Engineer: A lone tyrosine is the only aromatic residue in a site rich in isoleucine and valine. It belongs to our target, a DUF370 domain-containing protein from Bacillaceae, and the binder is a nanobody.

Target: MYIHIGEDHMVRASEIIAIIDKDSAVVPETGKSINLSKGSFKSVVITEKNVYLSPLASSTLKKRSYKGKQDY

Starting nanobody: EVQLVESGGGLVQPGGSLTLSCAASGFISSIKGAAWYRQAPGKKRELVAGIFPRDVTLYADSVKGRFTISRDNAKNSVYLQMNSLRAEDTAVYYCAASNKPGLFSEDGIDYWGQGTLVTVSS

In silico complex, binder last:
Amino acid sequence: MYIHIGEDHMVRASEIIAIIDKDSAVVPETGKSINLSKGSFKSVVITEKNVYLSPLASSTLKKRSYKGKQDY
Amino acid sequence: EVQLVESGGGLVQPGGSLTLSCAASGFISSIKGAAWYRQAPGKKRELVAGIFPRDVTLYADSVKGRFTISRDNAKNSVYLQMNSLRAEDTAVYYCAASNKPGLFSEDGIDYWGQGTLVTVSS
């Protein structure tokens, strides 16, 4: 099942390791994040391979992940 | 199976520093994330800090700027550097790890250490 995490990006729900509110997260500059927002982001989505900066709130993404439903 | 052993707890004065260590053994290649939790007497266990792939970290507001989580993959260890300690940091500190795909949460923790006591007192 895929979850929309902003822009054109979808990730498998099973690949998501953590969804962290922007204000709680520290993303190292060397970590090479993928920014999916045009300006400010609201959450950080972590998979084994990638770190995404999402324009969607962490609470929204967590609800999508817990329910296991594809949103969109 | 994974076993987690904490060390480094003790008695320290306010304003002092302490480093907690968590050594992992067993089938550790499956671990997806690790964290430190703490529980003070009469309070609920709370997340202190977490570390995830690509060294993304998170911190509880109460410890931000004072505590630093890190890891050494070669030693299969996770550390918590605690600086500027306060009386309210007094608690049993637990190392926690998850080896399942999916969201890292307290309910999703697969392995807990036994805990190490940190006491901040003058």

Analyst: The structures and binding effects are computed rather than measured, and may be mistaken. Numbering is sequential along each chain, with no antibody scheme. Each candidate is built on and compared with the best design so far, the template.

Engineer: In the binder's CDR2 loop, Phe52 rests against the target's Ala18, Ile20 and Ile46. Would changing phenylalanine 52 to tryptophan give a firmer hold?

Analyst: No, the predicted hold is less firm. No reliable bound arrangement emerges, but the larger ring may be too bulky for this hydrophobic patch.

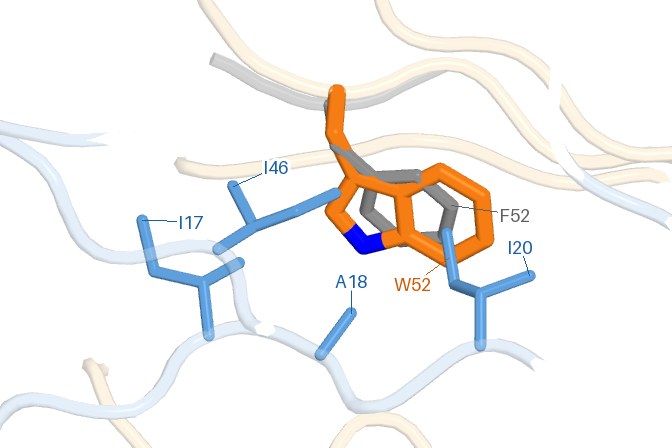
Phenylalanine 52 to tryptophan, with the old side chain gray, the new one orange, and target residues including Ile20 and Ile46 blue. Here and below, any dashes link polar atoms that lie close in one sampled model; a bond that most other predictions lack is treated as absent in the text.

Engineer: Leu103 in CDR3 touches the target's Ala18, Ile19 and Tyr66. Does leucine 103 to isoleucine reduce binding?

Analyst: No, predicted binding holds. Isoleucine only grazes the target's Ile17, which suggests that leucine's packing is dispensable. The template stays, as it does after any tie.

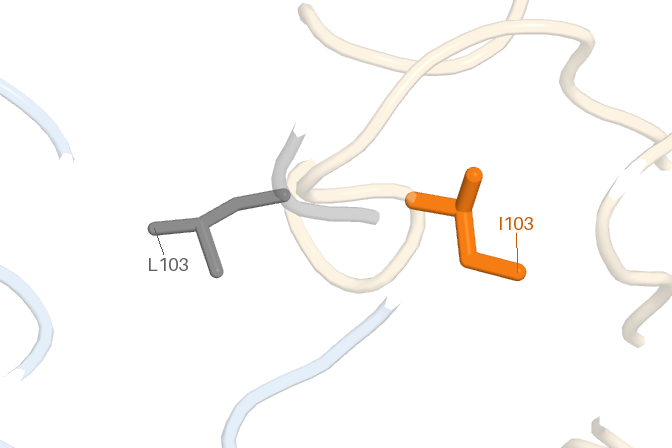
Leucine 103 to isoleucine, with the old binder laid onto the new pose.

Engineer: Take valine 56 to threonine and leucine 58 to histidine in CDR2, with leucine 103 to methionine. On the target, Val56 meets Val27, Ile46 and Val51, Leu58 meets Ile20, and Leu103 meets Ala18, Ile19 and Tyr66. How does that look?

Analyst: Poor; modelled binding deteriorates, and the binder's placement is uncertain. Threonine's hydroxyl may be costly among hydrophobic neighbours, though no edit is isolated.

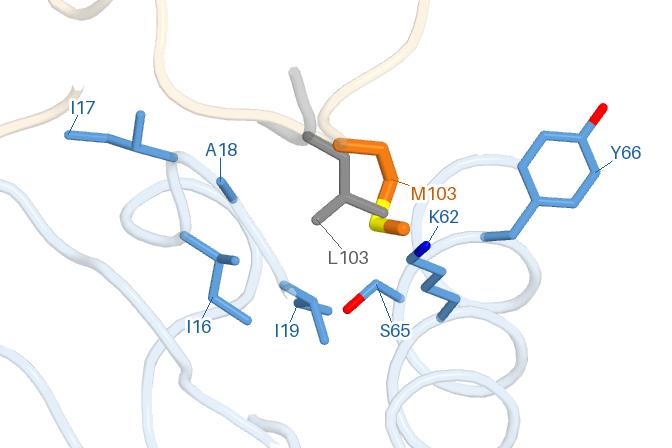
Leucine 103 to methionine, near the target's Ala18, Ile19 and Tyr66.

Engineer: Now phenylalanine 52 to tryptophan comes with aspartate 55 to tyrosine and threonine 57 to tyrosine, all in CDR2. Asp55 skims the target's Val26 and Pro28, while Thr57 pairs backbones with that valine. Will the target be bound less tightly?

Analyst: Yes, far less tightly in the prediction, with no dependable structure. Tryptophan alone costs less, so the two bulky tyrosines probably add to the damage.

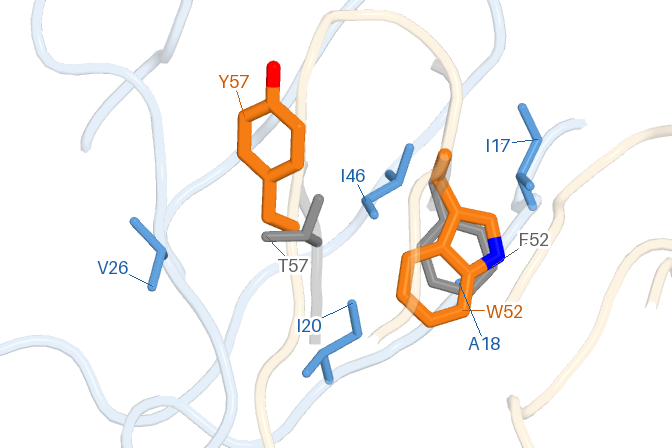
Phenylalanine 52 to tryptophan and threonine 57 to tyrosine, with the target's Ile20, Val26 and Ile46.

Engineer: Tyr59 in CDR2 lies against the target's Val26 and shares a backbone hydrogen bond with its Ser24. Following tyrosine 59 to methionine, how does the candidate compare?

Analyst: It is expected to bind comparably. The backbone bond survives while the Val26 packing goes, so the ring appears to contribute little.

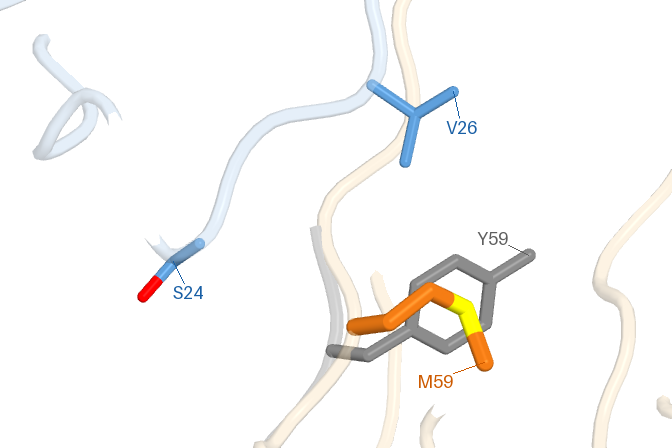
Tyrosine 59 to methionine, beside the target's Ser24 and Val26.

Engineer: Consider proline 53 to arginine in CDR2, with phenylalanine 104 to serine and aspartate 107 to serine in CDR3. Pro53 touches the target's Ile17 and Ile46, Phe104 pairs backbones with Ile17, and Asp107 has no lasting contact. Explain whether this gains or loses affinity.

Analyst: It loses predicted affinity, and its contacts are unresolved. Placing a charge against two isoleucines could be responsible, as could removing the aromatic ring.

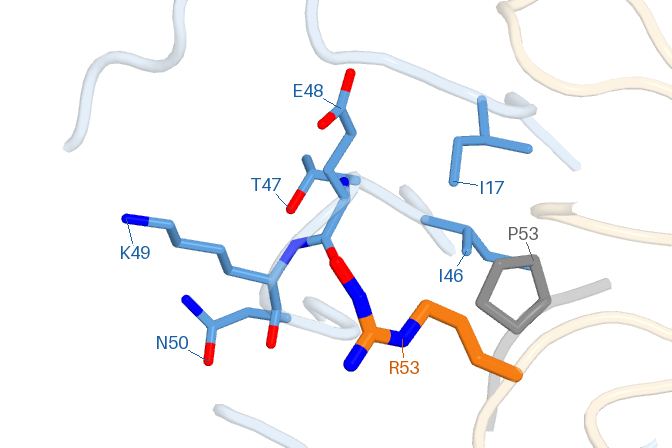
Proline 53 to arginine, near the target's Ile17, Ile46 and Glu48.

Engineer: At that same spot against the target's Ile17 and Ile46, would proline 53 to isoleucine grip more firmly?

Analyst: No, the computed grip is about as firm as before. Isoleucine keeps the target's Ile46 and exchanges Ile17 for Asn50 and Val51, while binder Leu103 leaves target Ala18. Another nonpolar residue seems an even trade.

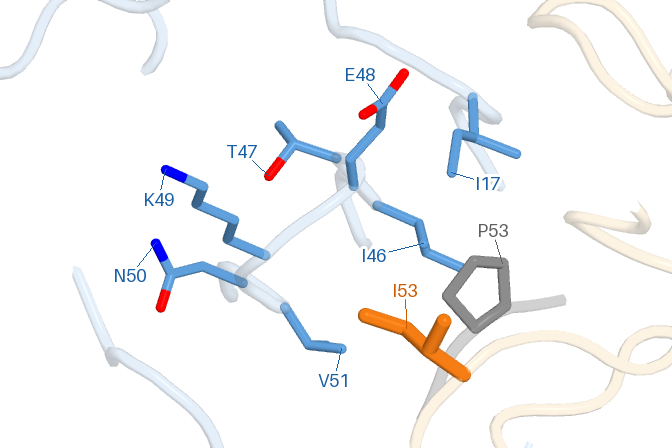
Proline 53 to isoleucine, among the target's Ile17, Ile46, Asn50 and Val51.

Engineer: Arg54 in CDR2 leans on the target's Lys49 and Val51 and hydrogen-bonds to that lysine's backbone. Does arginine 54 to leucine reduce binding?

Analyst: No, binding holds in the model. Leucine sits against the target's Asn50 and Val51, and binder Leu103 again leaves target Ala18. Nonpolar packing may make up for the missing hydrogen bond.

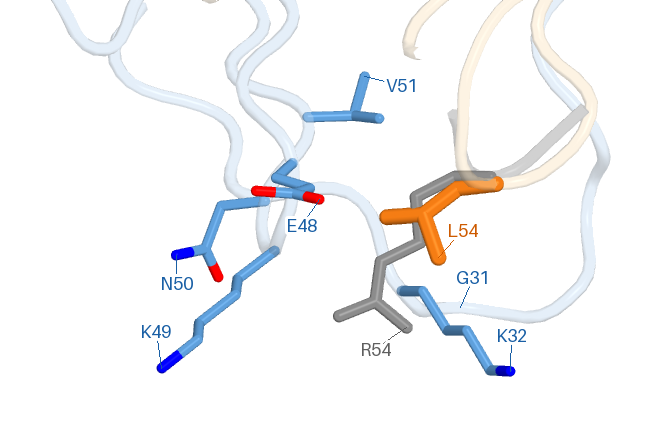
Arginine 54 to leucine, by the target's Lys49, Asn50 and Val51.

Engineer: Back at the binder tyrosine that meets the target's Ser24 and Val26, how does tyrosine 59 to histidine look?

Analyst: Unremarkable, with predicted binding unchanged. Histidine merely brushes Ser24. Binder Gly102 gains a backbone bond to target Ile17 as Leu103 loses target Ala18, so small shifts may cancel.

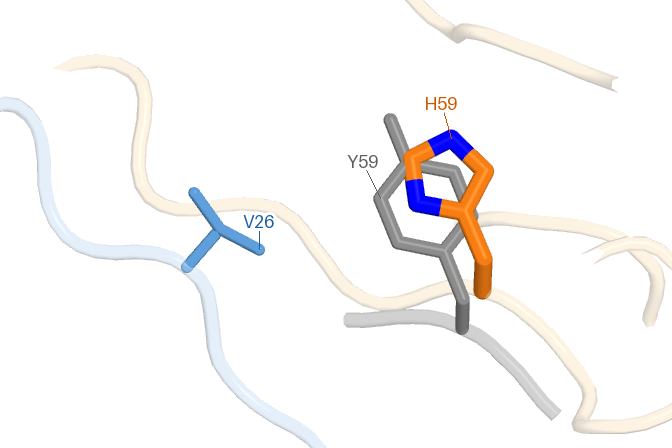
Tyrosine 59 to histidine, next to the target's Val26.

Engineer: Combine proline 53 to leucine, arginine 54 to serine and leucine 58 to alanine. Together the old residues cover the target's Ile17, Ile46, Lys49, Val51 and Ile20. Will the target be held less tightly?

Analyst: Yes, less tightly, by prediction. There is no trustworthy geometry, but shortening two side chains at once plausibly uncovers too much hydrophobic surface.

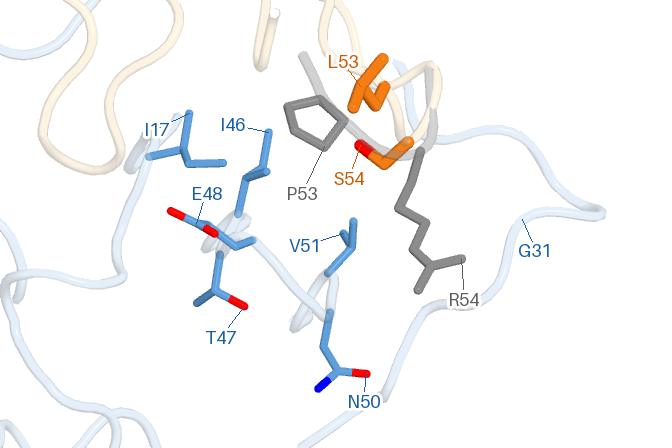
Arginine 54 to serine and proline 53 to leucine, with the target's Ile17, Ile46 and Val51.

Engineer: Binder Val56 nestles among the target's Val27, Ile46 and Val51. Following valine 56 to isoleucine, how does binding compare?

Analyst: It is predicted to be worse than the template's. The complex is poorly defined, but a penalty for one extra carbon suggests a snug space.

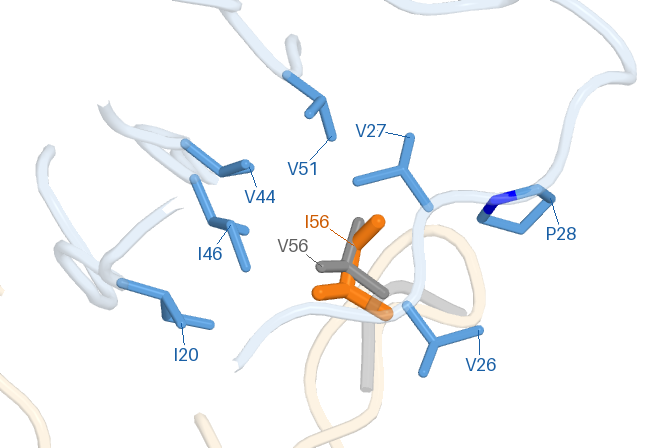
Valine 56 to isoleucine, amid the target's Val27, Val44, Ile46 and Val51.

Engineer: In that same cluster, take valine 56 to leucine, adding arginine 54 to serine and serine 105 to methionine. Arg54 contacts the target's Lys49 and Val51, and Ser105 in CDR3 just reaches its Tyr66. Is affinity gained or lost?

Analyst: Computed affinity is lost, with no convincing placement. Crowding at position 56 would fit the isoleucine result, although the other edits may contribute.

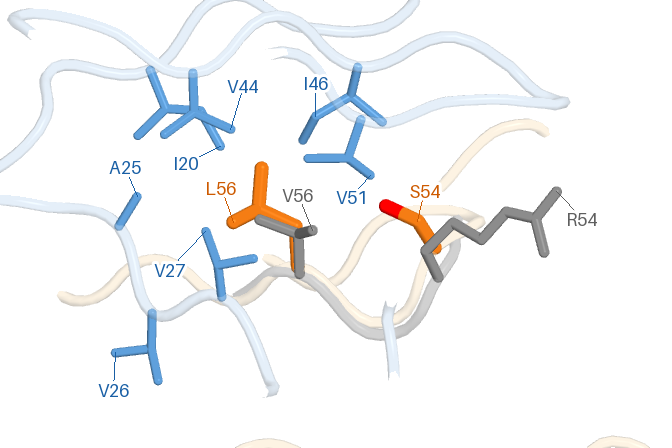
Valine 56 to leucine and arginine 54 to serine, laid onto the earlier design's pose by the target's Val27, Ile46 and Val51.

Engineer: The template is still the starting nanobody, whose Leu58 rests on the target's Ile20. With leucine 58 to glutamate, would it hold on more firmly?

Analyst: Yes, far more firmly in the prediction, and this becomes the template. Glutamate still lies against Ile20, with no new salt bridge or hydrogen bond, so its contacts don't explain the gain. Perhaps its carbon stem preserves the packing while its charged tip suits the surrounding water.

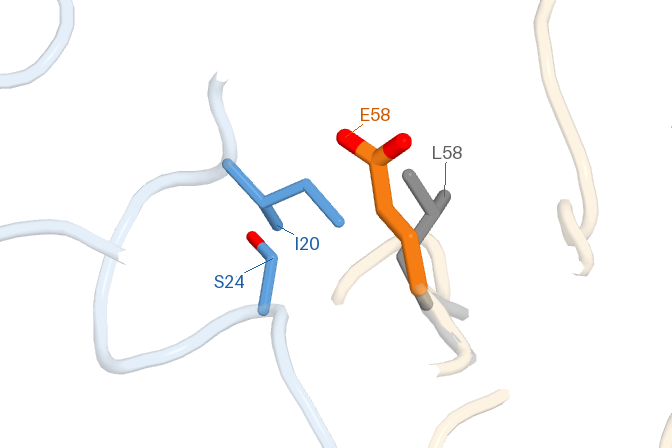
Leucine 58 to glutamate, beside the target's Ile20 and Ser24.

Engineer: In this template, Leu103 touches the target's Ala18 and Ile19 and pairs backbones with its Ile16. Gly108 and Asp110, also in CDR3, make no persistent contact. Does leucine 103 to isoleucine, with glycine 108 to aspartate and aspartate 110 to glutamate, reduce binding?

Analyst: No, modelled binding holds. Ile103 grazes target Ile17, Asp108 grazes target Lys69, and Glu110 stays unengaged. Binder Glu58 also reaches target Ser24, but these contacts seem to offer no net advantage.

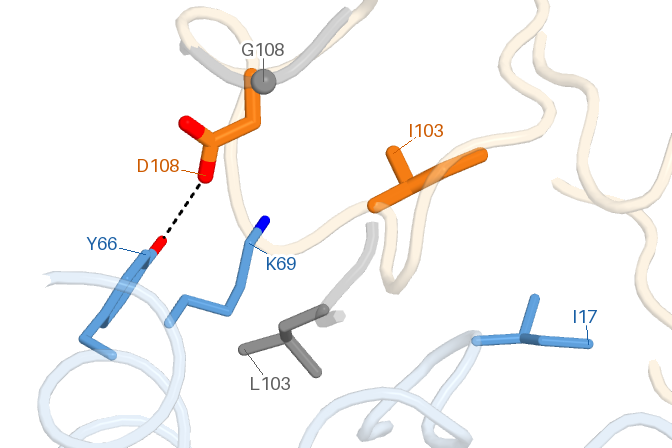
Leucine 103 to isoleucine and glycine 108 to aspartate near the target's Ile17, Tyr66 and Lys69, with the old binder laid onto the new pose.

Engineer: Take proline 53 to alanine, aspartate 55 to isoleucine and tyrosine 59 to aspartate. On the target, the proline meets Ile17 and Ile46, the aspartate skims Val26 and Pro28, and the tyrosine engages Ser24 and Val26. How does this look?

Analyst: Very poor; predicted binding deteriorates sharply, leaving no credible pose. Reduced packing at 53 or the relocated negative charge might unsettle CDR2, but the causes can't be separated.

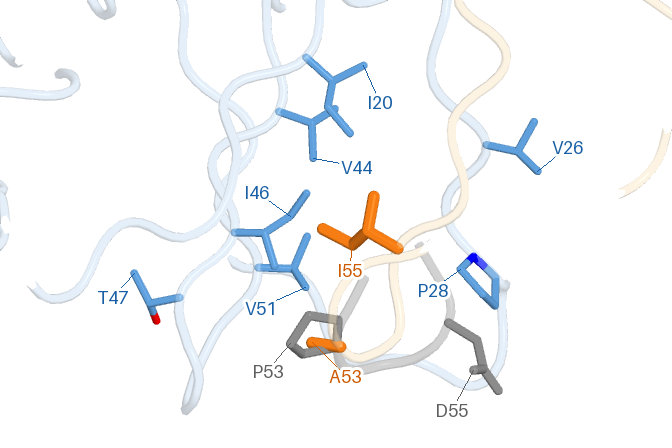
Aspartate 55 to isoleucine and proline 53 to alanine, laid onto the earlier design's pose by the target's Val26, Pro28 and Ile46.

Engineer: With Glu58 in the binder, Val56 still touches the target's Val27, Ile46 and Val51. Will binding be less tight after valine 56 to isoleucine here?

Analyst: Yes, it is expected to be less tight. Isoleucine keeps those partners, but binder Lys32 slips off target Ile17. The extra bulk may nudge the nanobody out of position.

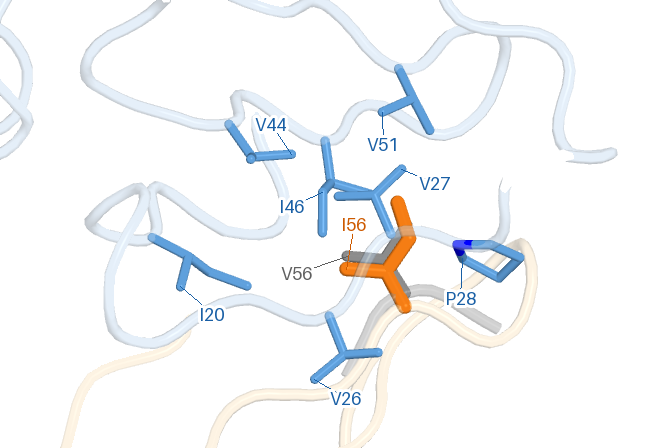
Valine 56 to isoleucine, with the target's Ile20, Val27, Ile46 and Val51.

Engineer: Lys32 in CDR1 lies along the target's Ile17 and Glu48, forming a salt bridge with the latter. Binder Asp55 and Tyr59 remain by target Val26. Following lysine 32 to methionine, aspartate 55 to asparagine and tyrosine 59 to asparagine, how does the candidate compare?

Analyst: It binds comparably in the model. Met32 keeps the packing without the salt bridge, Asn55 skims target Val26 and Pro28, and Asn59 retains the backbone bond to target Ser24. The charge pair appears nonessential in this combination.

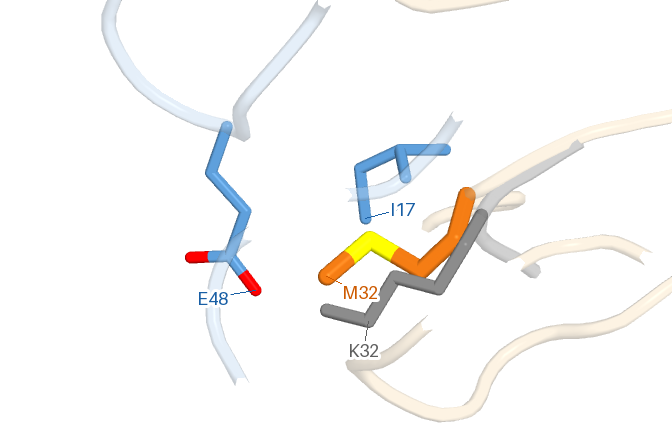
Lysine 32 to methionine, alongside the target's Ile17 and Glu48.

Engineer: Now glycine 33 to alanine in CDR1 joins leucine 103 to isoleucine and glycine 108 to aspartate. Neither glycine has a stable contact, while the leucine engages the target's Ile16, Ala18 and Ile19. Explain whether affinity rises or falls.

Analyst: Predicted affinity rises, making this the template. Ile103 pairs backbones with target Ile17, and Asp108 hydrogen-bonds to target Tyr66. Binder Pro101 settles against target Ser14 and Ile17, and Glu58 against target Ser24. In exchange, Val56 leaves target Val27, while Gly102 and Phe104 lose backbone bonds to target Ser14 and Ile17, respectively.

Ala33 has no steady target contact. Since the same CDR3 edits only tie when accompanied by Glu110, alanine may help shape the loops, or Glu110 may mask a benefit.

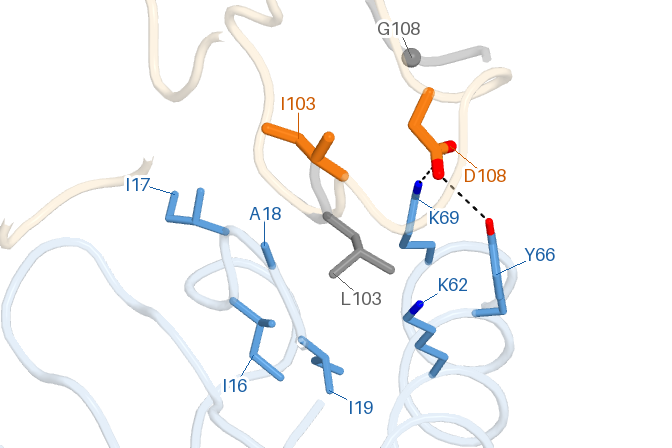
Leucine 103 to isoleucine and glycine 108 to aspartate, with the target's Ile17, Tyr66 and Lys69.

Engineer: Which design is best overall?

Analyst: That one, carrying Ala33, Glu58, Ile103 and Asp108. It is predicted to bind far better than the start, with moderate confidence in its interface.

Final nanobody: EVQLVESGGGLVQPGGSLTLSCAASGFISSIKAAAWYRQAPGKKRELVAGIFPRDVTEYADSVKGRFTISRDNAKNSVYLQMNSLRAEDTAVYYCAASNKPGIFSEDDIDYWGQGTLVTVSS

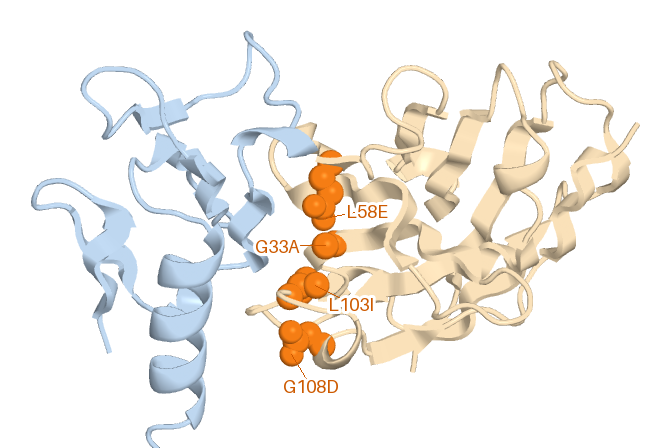
The whole complex, with the target pale blue, the binder pale orange and side chains that differ from the start as orange spheres.

Engineer: What does this target want from a binder?

Analyst: The predictions favor a closely fitted CDR2 over the target's hydrophobic strands: phenylalanine at 52, proline or isoleucine at 53, and valine at 56. Glutamate at 58, against target Ile20, is the one large gain traceable to a single edit. Binder positions 57 and 59 supply backbone bonds, and 32, 54 and 59 tolerate some side-chain changes.

In CDR3, they favor Gly102 and Ile103 pairing backbones with the target around Ile17, Phe104 lying between its strand and helix, and Asp108 reaching its Tyr66. Ile103 and Asp108 show a benefit only together with Ala33. They disfavor extra bulk at 52 or 56, and the combinations that shrink or add polarity to several packing residues at once.